The target was translation initiation factor 1A 2.

Target sequence: MSEESGRRNLRMPSDDEMFAVVVEHNGGNHVRVRCQDGENRMGRIPGRMKYRTWINEGDVVLVEPWAWQDEKANIEWRYSEQDAEQLRTEGHIK

Starting antibody Fv, with heavy and light chains each numbered sequentially: VH: QVQLVQSGAEVKKPGASVKVSCKAFGYTFKKTSSHWVRQAPGQGLEWVGWINPESGWTRYAQKFQGRVTMTRDTSISTAYMELSRLRSDDTAVYYCARHNPSTWTPDISWGQGTMVTVSS VL: DIQMTQSPSSVSASVGDRVTIACQASQYLSVTLNWYQQRPGKAPQLLIYAADNLQSGVPSRFSGSGSGTDFTLTINSLQPEDFATYYCQQTISPPITFGGGTKLEIK

Computed backbone of the complex, before any changes:
């Protein structure tokens, strides 16, 4: 059988993206994130997400650091609890 | 206050290589990336690439990929940019620039620039 | 690559004038845009970061506005030291790109 075992295809980081965990909500459209490279960054929640997605402490996200100012990043994606657990099970995050 | 001091002007023939240095003055060579930006005479600013001094990771603009190498020596707080197979359109002032990650607001330092002239 | 289109390419103005410089990005930036001043023979100096935040030490006659793809630098009540070249810079995506510059000349 060549069929997948029922696992969903998870969005994986592009070359400019990495996994991060939301550690603090700073109000407005900003969160502090702990990124997979070990750095803390100020994450910006884009307008396209603010009406459809609530970013909470503990959420697993994809971030894109600002190339010129890499202490800052855009939040590009939020994983559901189910998808975050699958990422952990597959060893992509802790 | 961090000061960036670059190596002196260079005159090169087409096909040669040049290596420009950028030393951080004040004995602090932080984890922040060093950017390189060039400016041809009378023209605008063009990003060449960056290097993370702690990890050594680099990213180059596509037009320089294969001709540029960025390195660093953390023991002397110095970043380097080497450009090979020089052409006349590589004639420019080359700047290094760095952010200070310990400040809340952006704190960017620029070197004084290094003129590289490529002529036959 | 994100293309930055800056206008006008030059402007002639008098001390005391108000000048507005425009910068347009080919892709959505949100607020990831800086403005620089460059005097002849000198490195660029940061004026405005993240679209509308004034860098420390920059006179309050400078201001930035805009979000997304359209951005503006405004200089109120020009002073003699303001005659220089101005560049916008997108800061989100490699390759980092700059506008073509606006040369501000005394009339």
């Amino acid at each position: 059988m060549s069929e997948e075992s029922g696992r969903r295809n998870l969005r994986m980081p592009s070359d400019d993206e990495m996994f991060a965990v939301v550690v603090e909500h700073n109000g407005g459209n900003h969160v502090r994130v702990r990124c997979q490279d070990g750095e803390n960054r100020m994450g910006r929640i884009p307008g396209r997400m603010k009406y459809r997605t609530w970013i909470n402490e503990g959420d697993v996200v994809l971030v894109e650091p600002w190339a010129w100012q890499d202490e800052k990043a855009n939040i590009e994606w939020r994983y559901s609890e189910q998808d975050a657990e699958q990422l952990r099970t597959e060893g992509h995050i802790k | 206050q961090v000061q960036l001091v670059q190596s002196g002007a260079e005159v090169k023939k087409p096909g040669a290589s040049v290596k420009v240095s950028c030393k951080a003055f004040g004995y602090t060579f932080k984890k922040t990336s060093s950017h390189w930006v060039r400016q041809a005479p009378g023209q605008g600013l063009e990003w060449v690439g960056w290097i993370n001094p702690e990890s050594g990771w680099t990213r180059y603009a596509q037009k320089f990929q294969g001709r540029v190498t960025m390195t660093r020596d953390t023991s002397i707080s110095t970043a380097y940019m080497e450009l090979s197979r020089l052409r006349s359109d590589d004639t420019a002032v080359y700047y290094c620039a760095r952010h200070n990650p310990s400040t809340w607001t952006p704190d960017i330092s620029w070197g004084q620039g290094t003129m590289v002239t490529v002529s036959s | 690559d994100i293309q930055m289109t800056q206008s006008p390419s030059s402007v002639s103005a008098s001390v005391g004038d108000r000048v507005t410089i425009a910068c347009q990005a080919s892709q959505y930036l949100s607020v990831t845009l800086n403005w620089y001043q460059q005097r002849p023979g000198k490195a660029p100096q940061l004026l405005i970061y993240a679209a509308d935040n004034l860098q420390s030490g920059v006179p309050s006659r400078f201001s930035g506005s805009g979000s997304g793809t359209d951005f503006t630098l405004t200089i109120n009540s020009l002073q003699p030291e303001d005659f220089a070249t101005y560049y916008c810079q997108q800061t989100i995506s490699p390759p980092i790109t700059f506008g073509g510059g606006t040369k501000l000349e005394i009339k």

No experiment stands behind the structures or binding outcomes described here; all are predictions.

## Variant 1

With light I92L, P94N and I96G engineered into the starting design, which served as the first template, the target was predicted to find it a looser partner. In CDR-L3, Ile92 had rested against target Glu64 and Trp66 and shared a backbone hydrogen bond with Ala67. Light Pro94 and Ile96 had also met target Ala67, with Ile96 reaching Trp68. The variant could not be placed reliably, but loss of nonpolar surface against this target loop was a plausible cause.

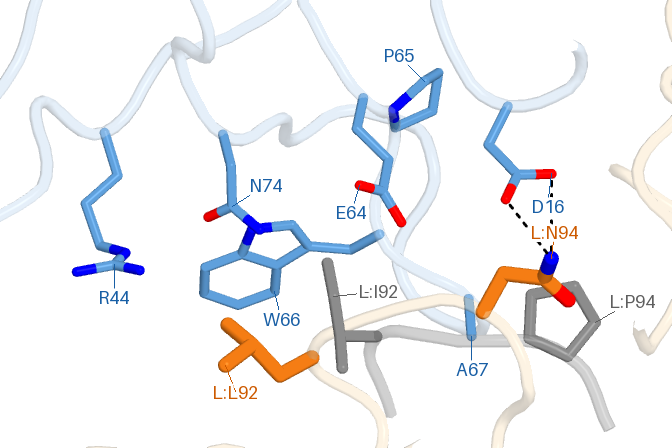
Light I92L and P94N near target Glu64, Trp66 and Ala67, with old side chains gray, new ones orange and target residues blue. Throughout, dashed lines are the polar contacts of just the one model drawn; the text follows the consensus of the predictions, so the two can differ.

## Variant 2

In silico, the affinity of the variant with heavy R59G, heavy P106I and light I92V declined relative to the template. Glycine removed the salt bridge from Arg59 in CDR-H2 to target Asp16, and valine shortened the light-chain residue lying against target Glu64 and Trp66. Heavy Pro106 had only grazed target Gln69. No dependable complex emerged, and the three effects could not be separated.

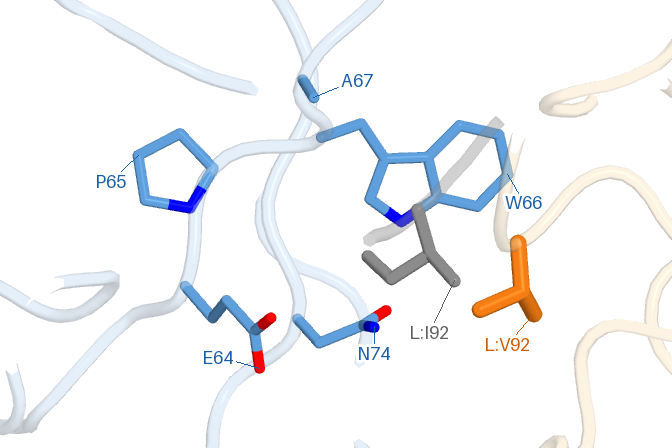
Light I92V near target Glu64, Trp66 and Ala67.

## Variant 3

After heavy H35Y, predicted binding of the target deteriorated. His35, in CDR-H1, was one of several side chains from both antibody chains that enclosed target Trp68. The new contacts were uncertain, but this single edit suggested that the pocket wall had little room for a larger ring.

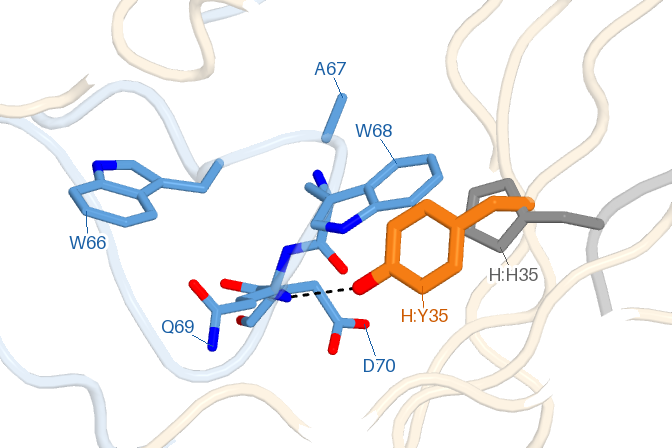
Heavy H35Y beside the target loop from Trp66 to Asp70.

## Variant 4

In the variant with heavy H99L and light T32Q, modelled recognition of the target was poorer. His99, in CDR-H3, had hydrogen-bonded to target Trp68, including its backbone, and lain against Trp68 and Gln69. Light Thr32 had touched target Trp66. A leucine side chain cannot form hydrogen bonds, which may have mattered, although the second edit and an unresolved binding geometry left the cause open.

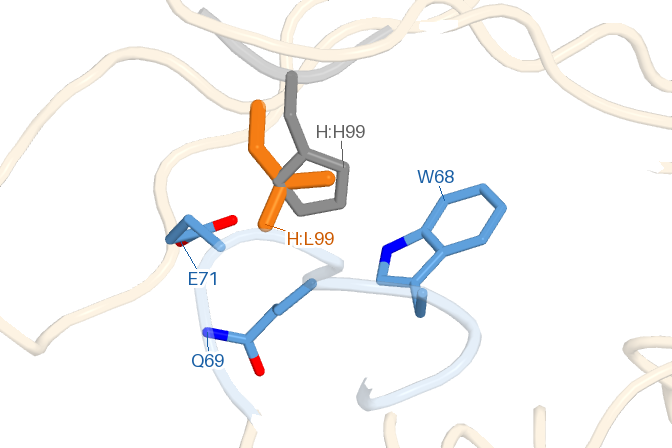
Heavy H99L near target Trp68, Gln69 and Glu71.

## Variant 5

For the variant with heavy W104D, light V31D and light I92K, binding was expected to be weaker than the template's. Heavy Trp104 had covered target Met42, light Val31 had brushed target Arg44, and light Ile92 had leaned on target Glu64 and Trp66. Each edit replaced a hydrophobic group with a charge, which is costly to withdraw from water. That cost was a possible explanation, but there was no trustworthy complex to check it against.

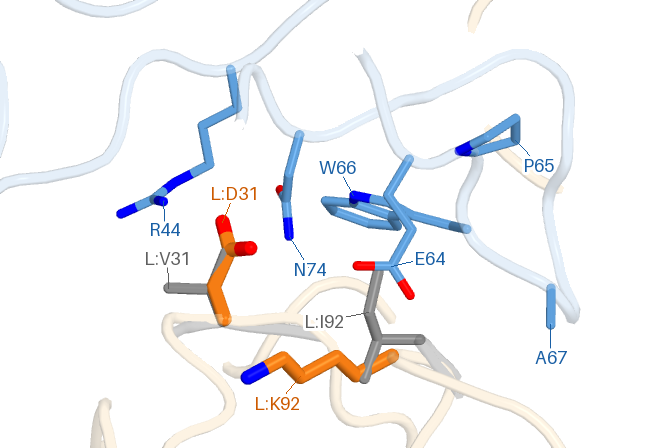
Light I92K and V31D, overlaid on the template's pose, near target Arg44, Glu64 and Trp66.

## Variant 6

With light S30N, V31D and I96F, the antibody was expected to bind less tightly. In CDR-L1, Ser30 had hydrogen-bonded to target Arg44, which Val31 scarcely reached. Light Ile96 had fitted against target Ala67 and Trp68, where a rigid phenyl ring may have been too bulky. The variant's position on the target was unclear, so any pairing of the new aspartate with target Arg44 remained unknown.

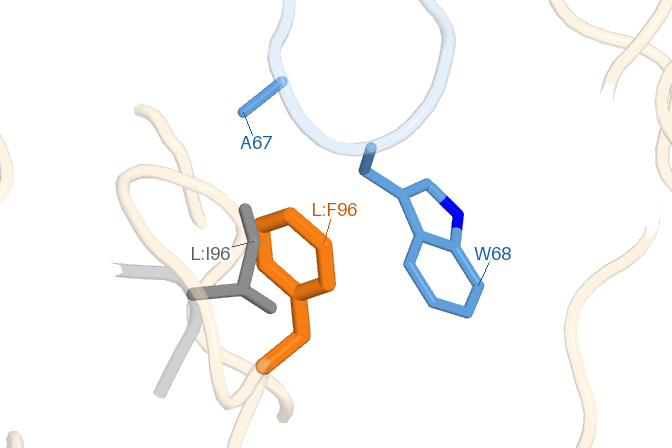
Light I96F beside target Ala67 and Trp68.

## Variant 7

Once heavy H99R and light I92R were built in, the antibody was predicted to be a looser partner for the target. The original histidine and isoleucine had both held the target loop, at Trp68 and Gln69 and at Trp66 and Ala67, respectively. Long, charged arginines probably suited these largely aromatic surroundings poorly, though their contacts could not be established.

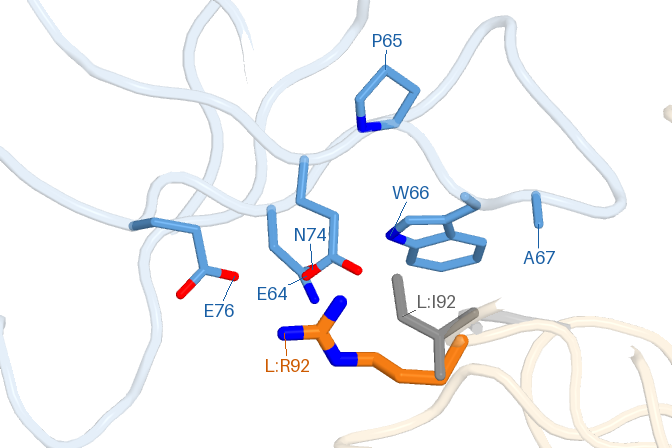
Light I92R, overlaid on the template's pose, near target Glu64, Trp66 and Glu76.

## Variant 8

The computed affinity of the light N34T, I92W and I96Y variant fell below the template's. Light Asn34 had made only marginal contact with target Trp68 and Gln69, whereas both isoleucines had sat directly against the target loop. Large aromatic replacements might have crowded that loop, but no well-defined bound arrangement was obtained to show it.

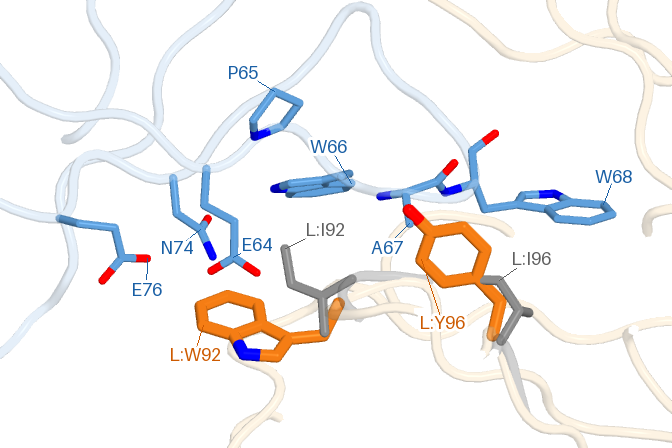
Light I92W and I96Y, overlaid on the template's pose, near target Trp66, Ala67 and Trp68.

## Variant 9

After heavy H99F and I108V, modelled binding deteriorated. Both CDR-H3 residues had lined the pocket for target Trp68. Phenylalanine kept a ring but lacked histidine's hydrogen-bonding nitrogens, while valine trimmed the pocket wall. The new contacts were indeterminate. Leucine, arginine and phenylalanine at heavy 99 had now all accompanied a decline, consistent with a need for a compact polar ring, although none was tested alone.

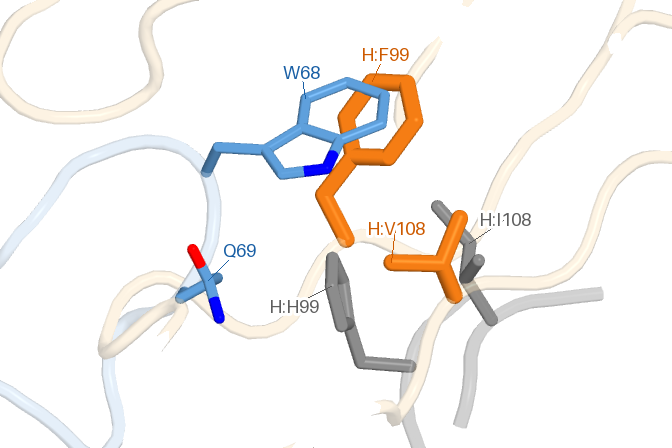
Heavy H99F and I108V, overlaid on the template's pose, beside target Trp68 and Gln69.

## Variant 10

In the light I92D variant, predicted recognition of the target was poorer. Here the change at light 92 stood alone. Although the complex was not modelled with confidence, aspartate presumably gave up nonpolar contact with target Trp66 and brought a like charge toward target Glu64. Repulsion could not account for the earlier variants at this position, so isoleucine's shape may also have counted.

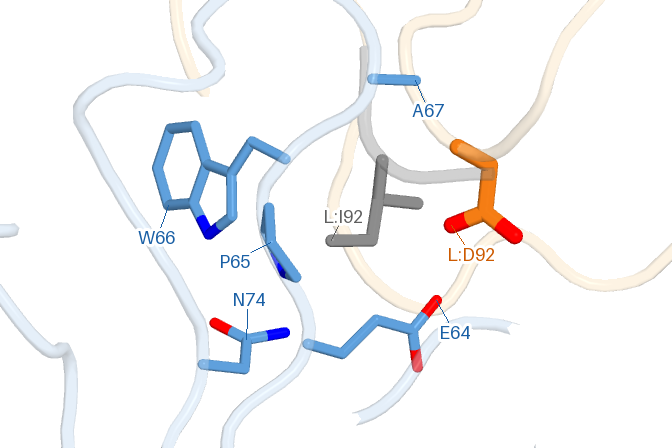
Light I92D near target Glu64, Trp66 and Ala67.

## Variant 11

For the light S30D and P94Y variant, binding was expected to be far stronger than the template's. At light 30, serine's hydrogen bond to target Arg44 gave way to a salt bridge, a carboxylate being well matched to a guanidinium group in charge and geometry. Light Tyr94 lay against target Ala67, as proline had. The salt bridge was the more visible change, but tyrosine's broader surface could also have contributed. This variant became the template.

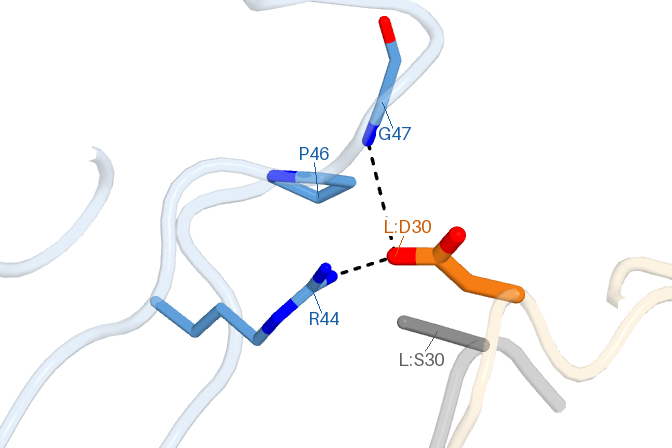
Light S30D near target Arg44, Pro46 and Gly47.

## Variant 12

With light S93K, the antibody was expected to bind more tightly. Ser93, in CDR-L3, had hardly reached target Glu64 and Ala67. The longer lysine ran alongside Glu64 and formed salt bridges with it and with target Asp16. The gain belonged to this edit alone and most likely came from placing a positive charge within reach of an acidic patch. Lys93 was carried into the template.

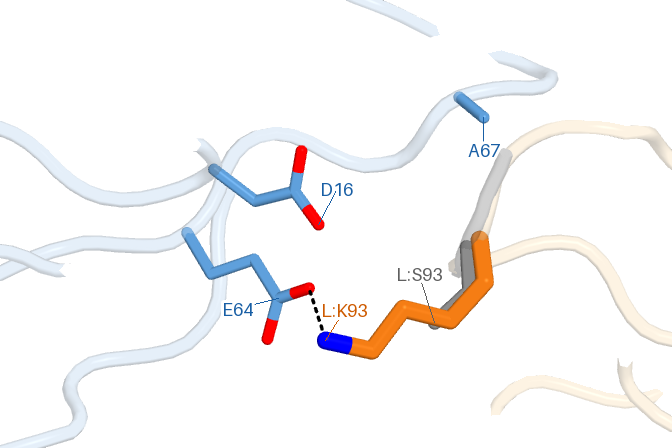
Light S93K near target Asp16, Glu64 and Ala67.

## Variant 13

When heavy T103V and light V31Y were introduced, the target was predicted to find the antibody a much looser partner. Heavy Val103, like the threonine before it, only skimmed target Met42 and Lys72, and it added a faint contact with target Arg32. Light Val31 by now rested against target Arg44, and tyrosine did the same. These contacts did not explain so large a decline, and neither edit was kept.

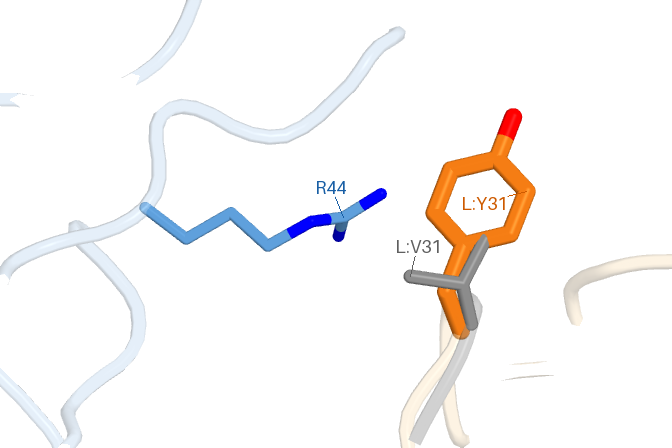
Light V31Y beside target Arg44.

## Variant 14

In silico, the affinity of the light V31Y, N34S and K93L variant declined sharply relative to the template. Leucine could not maintain the salt bridges from light Lys93 to target Asp16 and Glu64. Light Val31 had adjoined target Arg44, and light Asn34 had just touched target Trp68. No reliable placement was found. The lost charge was a likely contributor, and Tyr31 had now appeared in two large declines, though never by itself.

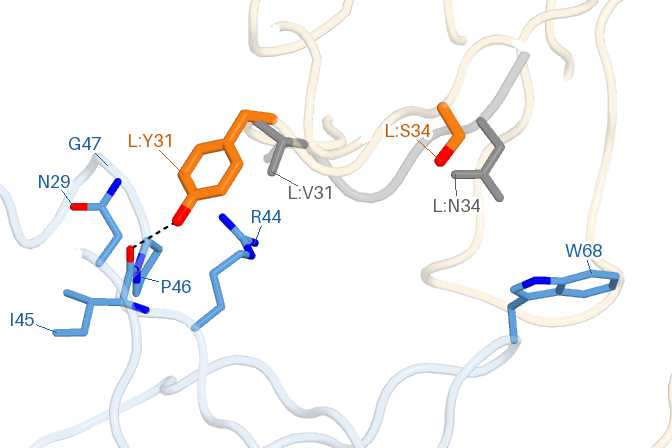
Light V31Y and N34S near target Asn29, Arg44 and Trp68.

## Variant 15

After heavy P101V, light A51E and light T91I, predicted binding improved. In CDR-L2, Ala51 had lacked any steady contact, whereas Glu51 lay against target Arg44, formed a salt bridge with it and hydrogen-bonded to target Asn29 and His30. Light Ile91 kept threonine's backbone hydrogen bonds to target Ala67 and Trp68 and extended its packing from Trp68 to Trp66 as well. At heavy 101, contact with target Glu71 became marginal.

Nearby, light Asp30 gained a hydrogen bond to the backbone of target Gly47, and light Thr32 replaced Val31 against target Arg44. Either the polar network or the added hydrophobic cover could have produced the gain, or both together. All three edits entered the template.

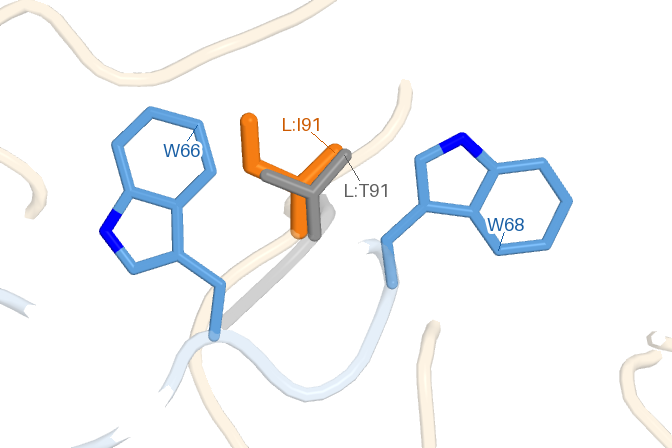
Light T91I beside target Trp66 and Trp68.

## Variant 16

In the light K93D and Y94H variant, modelled recognition of the target was far poorer. Light Lys93 had held a salt bridge to target Glu64; aspartate instead set a negative charge close to both Glu64 and Asp16. Light His94 still met target Ala67. Farther away, heavy Trp50 lost its packing against target Asp70, as did heavy Trp104 against target His30 and Lys72. Charge repulsion was the likeliest cause, in keeping with the other variants at light 93, although the histidine may have shared in it. The template was retained.

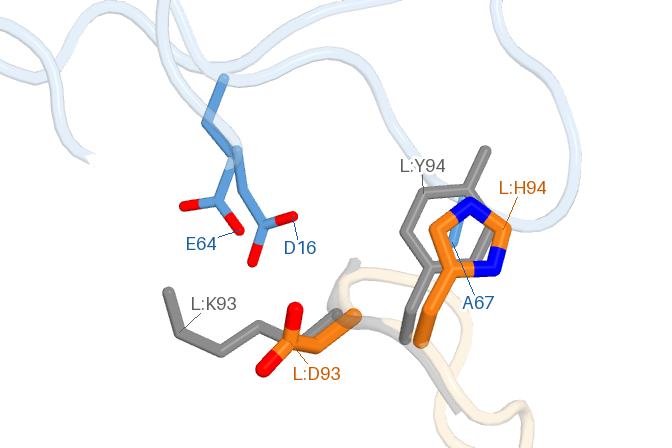
Light K93D and Y94H near target Asp16, Glu64 and Ala67.

## The final design and the target's preferences

The best design overall was variant 15, which carried heavy P101V and light S30D, A51E, T91I, S93K and P94Y. It was predicted to bind far better than the starting design, and its interface was modelled with confidence.

Final sequence: VH: QVQLVQSGAEVKKPGASVKVSCKAFGYTFKKTSSHWVRQAPGQGLEWVGWINPESGWTRYAQKFQGRVTMTRDTSISTAYMELSRLRSDDTAVYYCARHNVSTWTPDISWGQGTMVTVSS VL: DIQMTQSPSSVSASVGDRVTIACQASQYLDVTLNWYQQRPGKAPQLLIYAEDNLQSGVPSRFSGSGSGTDFTLTINSLQPEDFATYYCQQIIKYPITFGGGTKLEIK

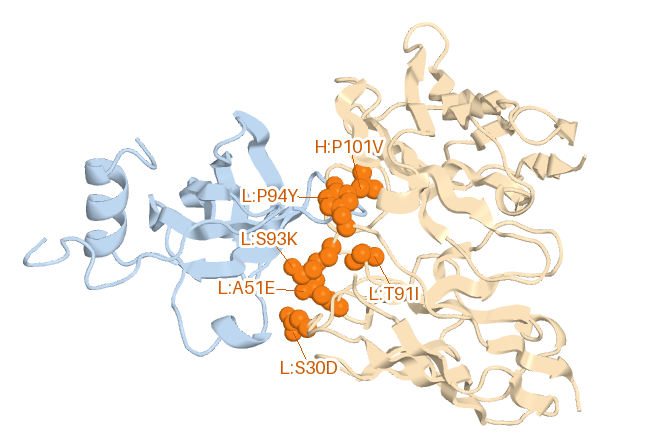
The whole final complex, with the target pale blue, the antibody pale orange and side chains that differ from the start as orange spheres.

The predictions favored a close-fitting pocket for target Trp68, lined by heavy His35, Val37, Ala97, His99, Ile108 and Trp110 and by light Tyr36, Gln89, Ile91 and Ile96. The histidines and the tyrosine supplied hydrogen bonds within this largely nonpolar enclosure. Isoleucines at light 91 and 92 covered target Trp66 while their backbones paired with the target loop, and light Tyr94 rested on target Ala67. Heavy Trp104 spread a large aromatic surface over the target strands bearing His30, Met42 and Lys72.

Around this core, the predictions favored complementary charges: acidic side chains at light 30 and 51 for target Arg44, lysine at light 93 for target Glu64, and a retained arginine at heavy 59 for target Asp16. They disfavored tyrosine at heavy 35 and aspartate at light 92, each tested alone. On the less direct evidence of combined edits, they also argued against replacing heavy His99 or light Ile96, making other substitutions at light 92, placing tyrosine or aspartate at light 31, and removing or reversing the positive charge at light 93.